Nanobody substitutions against a Halobacillus phosphoesterase

The target is a Halobacillus phosphoesterase of the MJ0936 family, or possibly one domain of it.

Target sequence: MKRMAVMTDVHGNIYALQAVLRDIRKQHVDRLYCMGDIIGIGPFSNQVCEWFYSLKDTEIVRGNHDEAVLALINGEPYPESRINVQEHHQWVADRLYKRYAKWMERLPRQIVTKIEARTFQFTHYPMDTKSSLLPISEDPFDQLVPPNGENFSQLDGLEAETVLCFGHDHDVHHFSMNERVFFNPGSLGCYDEPYARYGIIEIDGRKVRFMKRRVPYPMDTYVEHLNRIDFPRKEVILKLFQKNRRTHHDTTEAHRISSNHYNE

The site is built mainly from loops, including target residues 80 to 85, 138 to 145 and 168 to 171, with several helices alongside. It mixes acidic side chains with hydrophobic patches.

Starting nanobody sequence: QLQLVESGGGLVQAGGSLRLSCTASGRTYLMGWFRQGPGKEREFVARISRNGIKKYYADSVKGRFTISRDNAKNTLYLQMNSLKSEDTAVYYCAAVRAGGFGPSFEYESWGKGTRVTVSS

This is the structural model for those sequences.
């Protein structure tokens, strides 16, 4: 039997990350997997990177925020689709320590590994083979299909009976189709309640169990700290932590894609 | 405010073809086509990513319809071939102006629609 911690979309929230790492120490996990977007949104990019840079038994993939910031650092084309947040990403890029930028450049976009009798795939968002070769400026992480079993099972290159862990969408997703399981524990760093979210996966042979954890953290203190820092798009970012925000769902395919309309 | 203007609708015989256009007043990221038939709810037809690489279609139109876009002209297209009476509807263009911090998009703007009538 193996126990794994899975997390995603940390987004520079050092307060939430520290609470989760403390909780993970109690869970006796064999490995930690992060599905990317460790930086961007929250302003504590270097502090979050310090933890991941020094952690043992940890595997990390890049997310779109990570790559967009790296593109600015390296003078590479920036995705036009993110023009509304480019100023924010530049602010992060100007402050990210070179050692963390170089380390992040070496991170993969996906990890495929066998754990016990099952294949596991860790990615920021599932992408077909063609998209996996695109630079960040061509939006390789943008998926136009709703996250459901039918849509994700039809991606090329996905092995039979895979457990696919993903992020990018900040909501929790957990569904199955054709012996494949798809799991997103929800954003660790961007949630409107004072809890940091992550997952525990237990695997014994072919049997897989998922536990969705919600860890209390000092969100009010984090928000107060954000208010003291001057950075681009702070007002939009602060709205992510206002309680009682509703998720929009409708009966059309287009409206079933999104539940987080604060992604401006 | 992003404005979307559809054109290219009309009367066509079953088996025929039409090409719809939608011109946006500014930059768009995600764009798509929807339709509403008589007495029916609005349904998804197709969508396309900004770079045109990712395209998705409703099962009812796969193989018959092709979505494309020209970003230099801020224009979205729908090539409709092998039209059936079931394709009779008002066709709407929809767009997302901005992609924010995550993948979740809501269509912010809708056109007024263009009518397509397929006669047998």
């Amino acid at each position: 039997m193996k126990r794994m911690a899975v997390m995603t979309d940390v987004h520079g929230n050092i307060y939430a990350l520290q609470a989760v790492l403390r909780d993970i120490r109690k869970q006796h996990v064999d490995r930690l997997y992060c599905m990317g977007d460790i930086i961007g949104i929250g302003p504590f990019s270097n502090q979050v990177c310090e933890w991941f840079y020094s952690l043992k038994d940890t595997e990390i993939v890049r997310g779109n925020h990570d790559e967009a910031v790296l593109a600015l650092i390296n003078g590479e084309p920036y995705p036009e689709s993110r023009i509304n947040v480019q100023e924010h990403h530049q602010w992060v890029a100007d402050r990210l320590y070179k050692r963390y930028a170089k380390w992040m450049e070496r991170l993969p976009r996906q990890i495929v590994t066998k754990i016990e009798a099952r294949t596991f795939q860790f990615t920021h968002y599932p992408m077909d083979t063609k998209s996996s070769l695109l630079p960040i400026s061509e939006d390789p992480f943008d998926q136009l299909v709703p996250p459901n079993g039918e849509n994700f099972s039809q991606l090329d290159g996905l092995e039979a009976e895979t457990v696919l862990c993903f992020g990018h969408d900040h909501d929790v997703h957990h569904f199955s189709m054709n012996e494949r399981v798809f799991f997103n524990p929800g954003s660790l760093g961007c949630y409107d309640e004072p809890y940091a979210r992550y997952g525990i996966i237990e695997i014994d042979g072919r049997k897989v169990r998922f536990m969705k954890r919600r860890v209390p953290y000092p969100m009010d203190t984090y928000v107060e700290h954000l208010n003291r820092i001057d950075f681009p798009r702070k007002e939009v970012i602060l709205k992510l932590f206002q309680k009682n925000r509703r998720t929009h769902h409708d009966t059309t395919e287009a409206h079933r894609i999104s539940s987080n309309h604060y992604n401006e | 405010q992003l404005q979307l203007v559809e054109s290219g609708g009309g009367l066509v015989q079953a088996g025929g073809s039409l090409r719809l256009s939608c011109t946006a007043s500014g930059r768009t990221y995600l764009m798509g086509w929807f339709r509403q038939g008589p007495g029916k709810e609005r349904e998804f037809v197709a969508r396309i990513s900004r770079n045109g690489i990712k395209k998705y279609y409703a099962d009812s139109v796969k193989g018959r319809f092709t979505i494309s876009r020209d970003n230099a002209k801020n224009t979205l297209y729908l090539q409709m071939n092998s039209l059936k009476s079931e394709d009779t509807a008002v066709y709407y263009c929809a767009a997302v102006r901005a992609g924010g911090f995550g993948p979740s998009f809501e269509y912010e703007s809708w056109g007024k629609g263009t009518r397509v009538t397929v006669s047998s």

Numbering is sequential along each chain and follows no antibody scheme. All structures and outcomes here come from a structural model, so they are plausible predictions that no experiment has checked. Each candidate changes one binder residue in the baseline, the best design so far.

Q: What does G99->V, in the binder's CDR3 loop, do to the starting design?

A: It gives a large predicted gain and becomes the baseline. Valine keeps glycine's backbone hydrogen bond with target S81 and adds packing against target R82. The binder shifts, bringing its R27 against target E80, while its K54 loses a hydrogen bond to target P140. The added packing and a stiffer loop may both help.

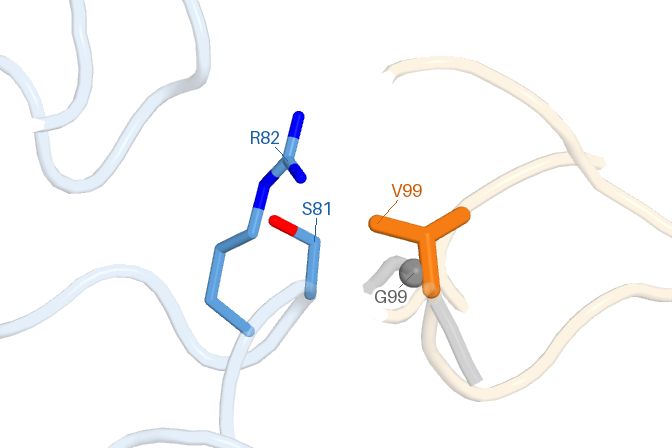
G99->V beside target S81 and R82, with the old residue gray, the new one orange and the target's residues blue. In every panel, a dashed line is a polar contact in that particular model; the discussion ignores those that don't recur across predictions.

Q: How does R50->Y, in CDR2, compare?

A: This candidate is expected to be a much weaker binder. Arginine forms a salt bridge with target E80, whereas tyrosine only grazes target E138. The pose moves, and binder Y29 loses its hydrogen bond to target D142. A neutral ring seems a poor replacement for a positive charge among these acids.

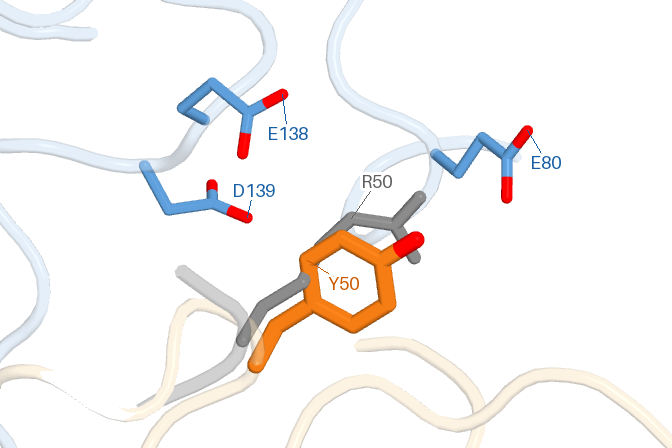
R50->Y with target E80, E138 and D139.

Q: What follows from V99->N?

A: Predicted affinity falls, so valine stays. Asparagine keeps the backbone bond with target S81 and the packing on R82, and binder F101 even gains a backbone bond with target Y262. The contacts do not explain the loss, though a nonpolar side chain may better suit the hydrocarbon stem of R82.

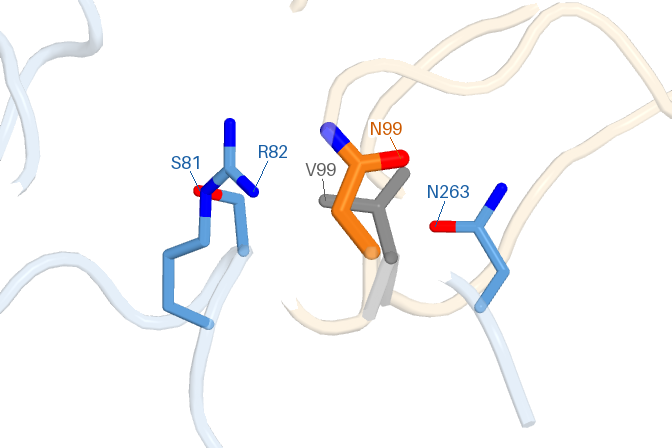
V99->N with target S81, R82 and N263.

Q: Near the end of CDR3, what is the effect of Y107->V?

A: The candidate is far less likely to bind, by the model. The tyrosine has no stable target contact in this baseline, yet with valine the binder cannot be placed reliably. The ring may support the shape of CDR3.

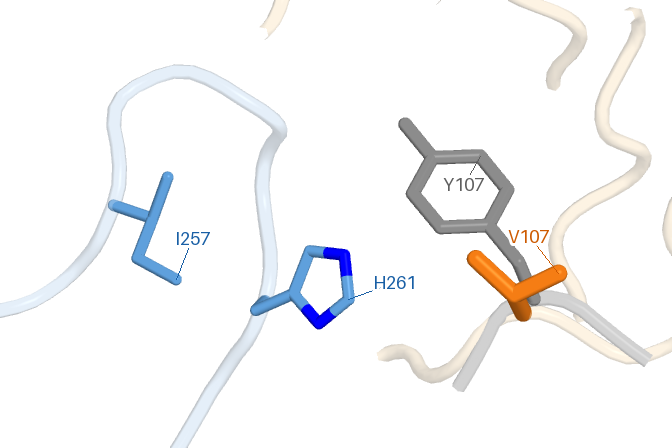
Y107->V with target I257 and H261.

Q: How does the design fare with I53->N in CDR2?

A: The result is a large predicted loss. Isoleucine rests against target K130 and L134, while asparagine finds no lasting partner and the pose changes. The leucine and the lysine's carbon chain probably need a hydrophobic neighbour.

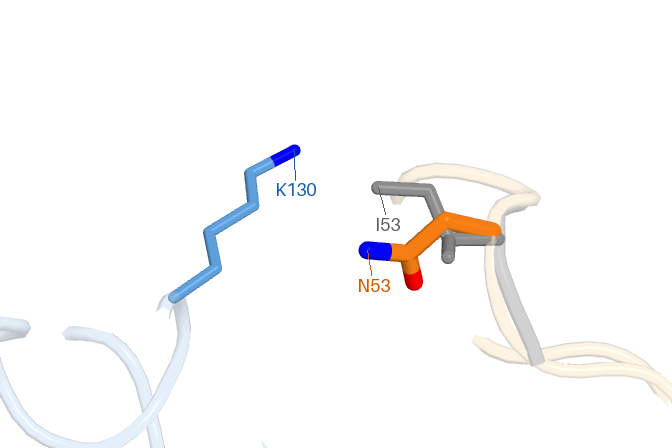
I53->N near target K130, with the old binder laid onto the new pose.

Q: What happens with Y29->G in CDR1?

A: Predicted affinity falls sharply. Tyrosine lies against target S81, D139 and D142 and hydrogen-bonds to D142, linking two target loops. With glycine, no dependable binding arrangement emerges. Removing the side chain likely costs that link and may also loosen CDR1.

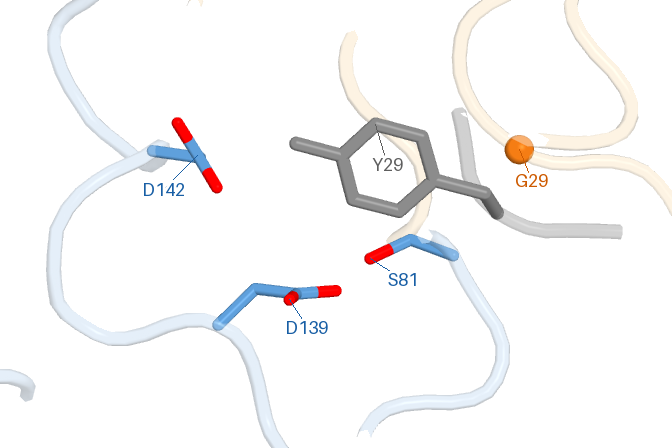
Y29->G with target S81, D139 and D142.

Q: At the edge of CDR2, what does R47->H do?

A: The candidate is expected to be a stronger binder and is the new baseline. Both residues pack against target L144 and hydrogen-bond to its backbone, so the contacts leave the gain unexplained. Histidine may do the same job with less flexibility to give up.

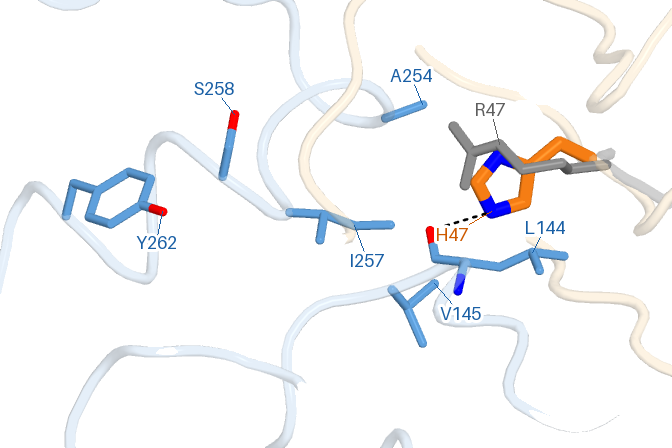
R47->H with target L144, V145, A254 and Y262.

Q: With H47 in place, how does Y107->Q perform?

A: It brings a large predicted loss. In this baseline the tyrosine touches target H255, while glutamine hydrogen-bonds to target D250. The binder moves and picks up packing on target S81, S258 and H261, but its R27 loses a salt bridge with target E80 and its Y29 loses hold of target D142. As with valine, the missing ring may disturb how CDR3 seats the binder.

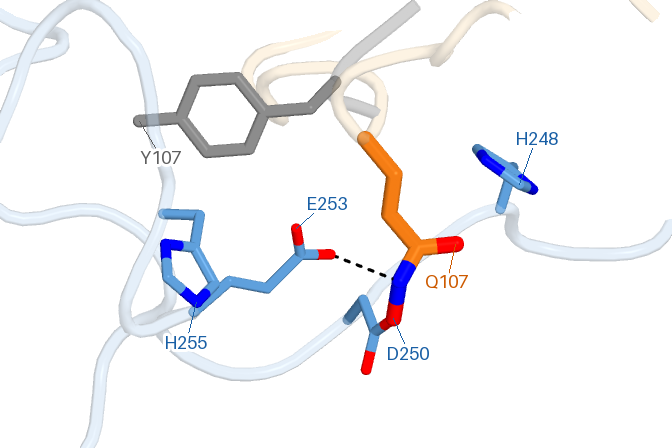
Y107->Q with target H248, D250, E253 and H255.

Q: What is the result of H47->F?

A: By the model, binding becomes much less likely. Phenylalanine packs against target L144 and V145, and binder P103 gains contact with target D169, but the hydrogen bond to the L144 backbone disappears. Arginine and histidine both supply that bond, which suggests it matters more than extra hydrophobic contact.

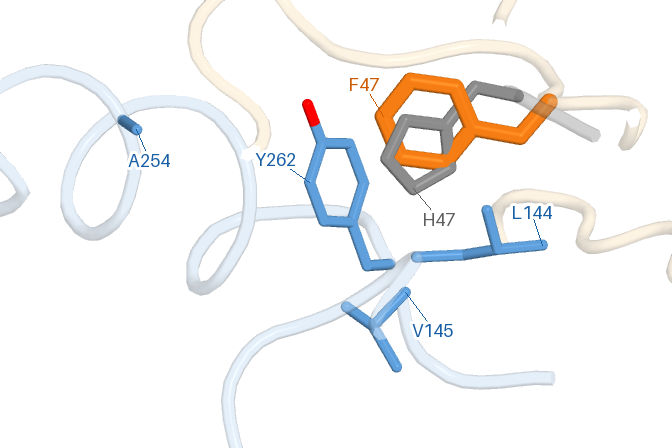
H47->F with target L144, V145, A254 and Y262.

Q: How does Y29->H compare with the baseline?

A: A weaker binder is expected. Histidine retains the hydrogen bond to target D142 and the contacts with S81 and D139, but no longer packs on D142. Binder P103 again meets target D169. The larger tyrosine ring probably fills this space better.

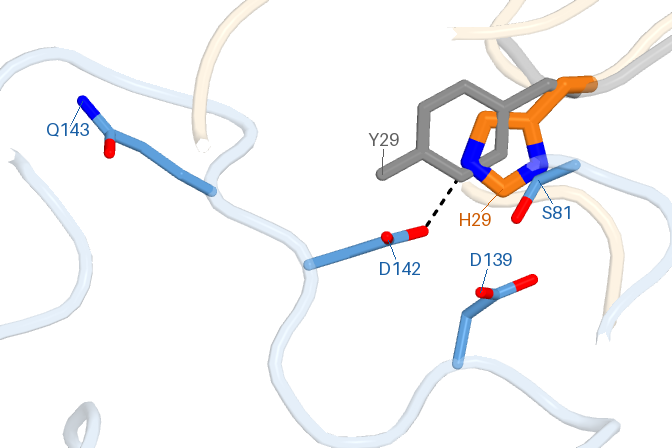
Y29->H with target S81, D139, D142 and Q143.

Q: Back in CDR2, what does R50->H give?

A: It gives a predicted loss. The salt bridge with target E80 goes, and histidine only brushes target E138 and D139. Being shorter and mostly neutral, it is unlikely to stand in for arginine, even with new contacts from binder F44 and S104 to target H255 and N263, respectively.

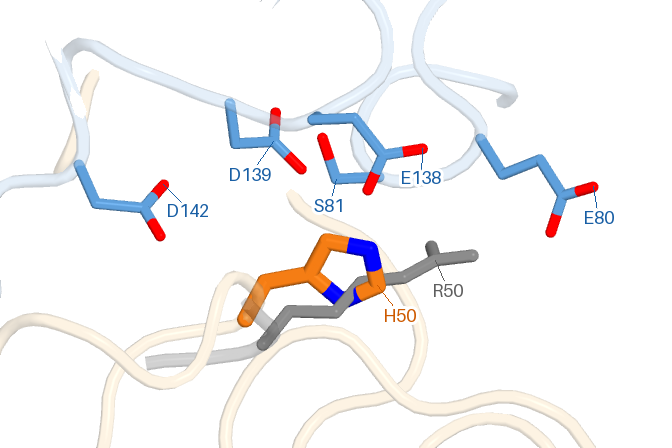
R50->H with target E80, E138 and D139.

Q: And R50->D?

A: Predicted affinity drops steeply. Aspartate gives up the bridge to target E80 and puts a negative charge near target D139, where repulsion is likely. Together with tyrosine and histidine, it points to a need for a long, positive side chain, and R50 stays.

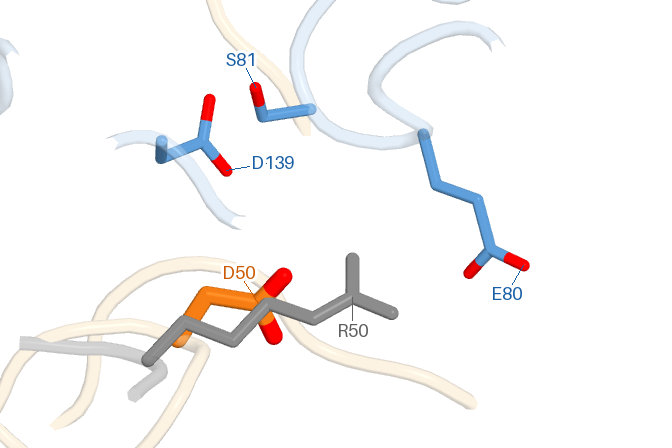
R50->D with target E80, S81 and D139.

Q: In the middle of CDR3, what comes of P103->Q?

A: The model makes this candidate less likely to bind. Glutamine preserves proline's packing on target Q143 and H168 and adds hydrogen bonds to target R82 and H168. Binder Y107 gains contact with target I257, while binder S49 loses contact with target L144. Proline's restraint on the loop may be worth more than the new bonds.

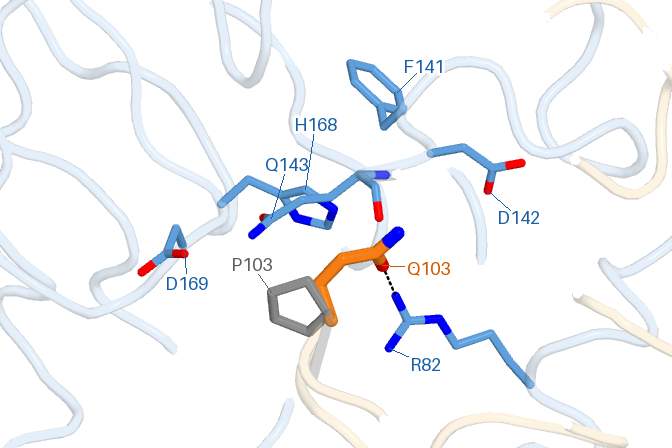
P103->Q with target R82, Q143 and H168.

Q: One position along, what does S104->R do?

A: Predicted affinity rises, and the substitution joins the baseline. Serine makes only glancing contact with target Y262, whereas arginine forms salt bridges with target D169 and D171. Its length and charge appear well matched to this acidic pair.

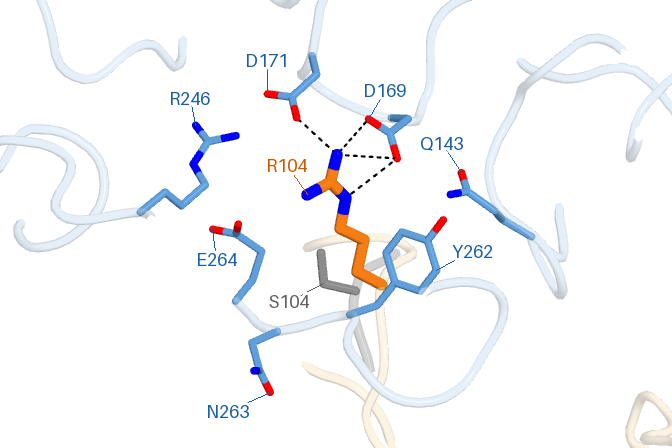
S104->R with target D169, D171 and Y262.

Q: What is the effect of I48->M in CDR2?

A: The candidate is more likely to bind, by the model, and becomes the baseline. Either side chain hardly reaches target L144, so the effect is probably indirect. Binder S49 and N51 gain hydrogen bonds to target D142, and N51 adds one to the backbone of target D139, suggesting that methionine settles the loop more favorably.

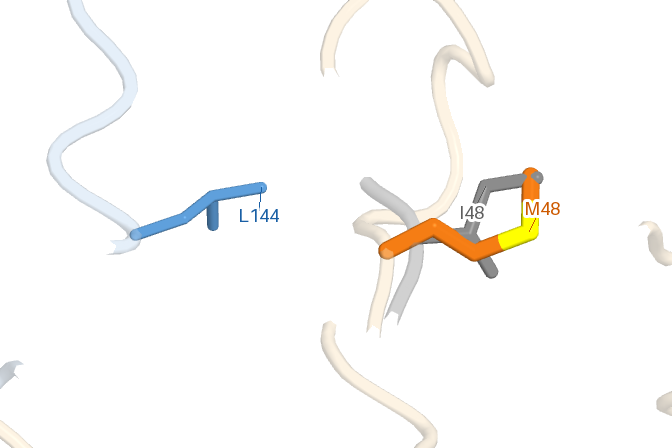
I48->M with target L144.

The best design overall carries G99->V, R47->H, S104->R and I48->M. It is expected to be a much stronger binder than the start, and its interface is modelled with confidence.

Final sequence: QLQLVESGGGLVQAGGSLRLSCTASGRTYLMGWFRQGPGKEREFVAHMSRNGIKKYYADSVKGRFTISRDNAKNTLYLQMNSLKSEDTAVYYCAAVRAVGFGPRFEYESWGKGTRVTVSS

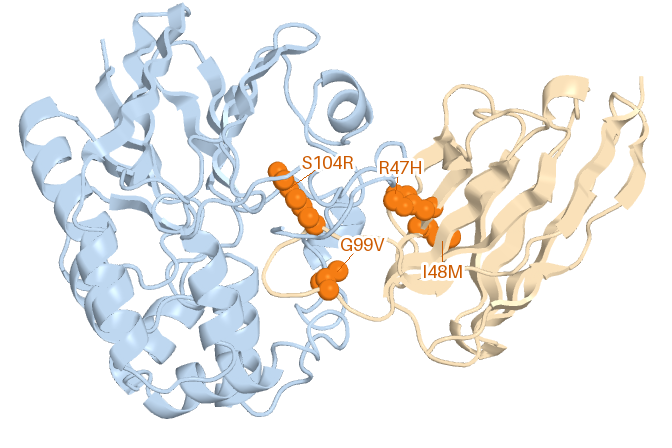
The final complex, with the target pale blue, the binder pale orange and the side chains that differ from the start as orange spheres.

The predictions favor a binder that meets this target's acidic loops with long, positive side chains: arginine at 104 for target D169 and D171, and arginine at 50, although in the final model it is binder R27 that bridges to target E80. They favor nonpolar packing from binder V99 on target R82 and from binder I53 on target K130 and L134. Binder F101, never varied, occupies a largely hydrophobic patch that includes target I41, V85, V236 and I237.

Where packing and hydrogen bonding combine, the model prefers tyrosine at 29, facing target D142, and histidine at 47, facing target L144. Binder M48, P103 and Y107 are also favored, possibly for shaping their loops. The predictions argue against an acidic or neutral residue at 50, asparagine at 53 or 99, a side chain unable to hydrogen-bond at 47, and smaller replacements for the tyrosines at 29 and 107.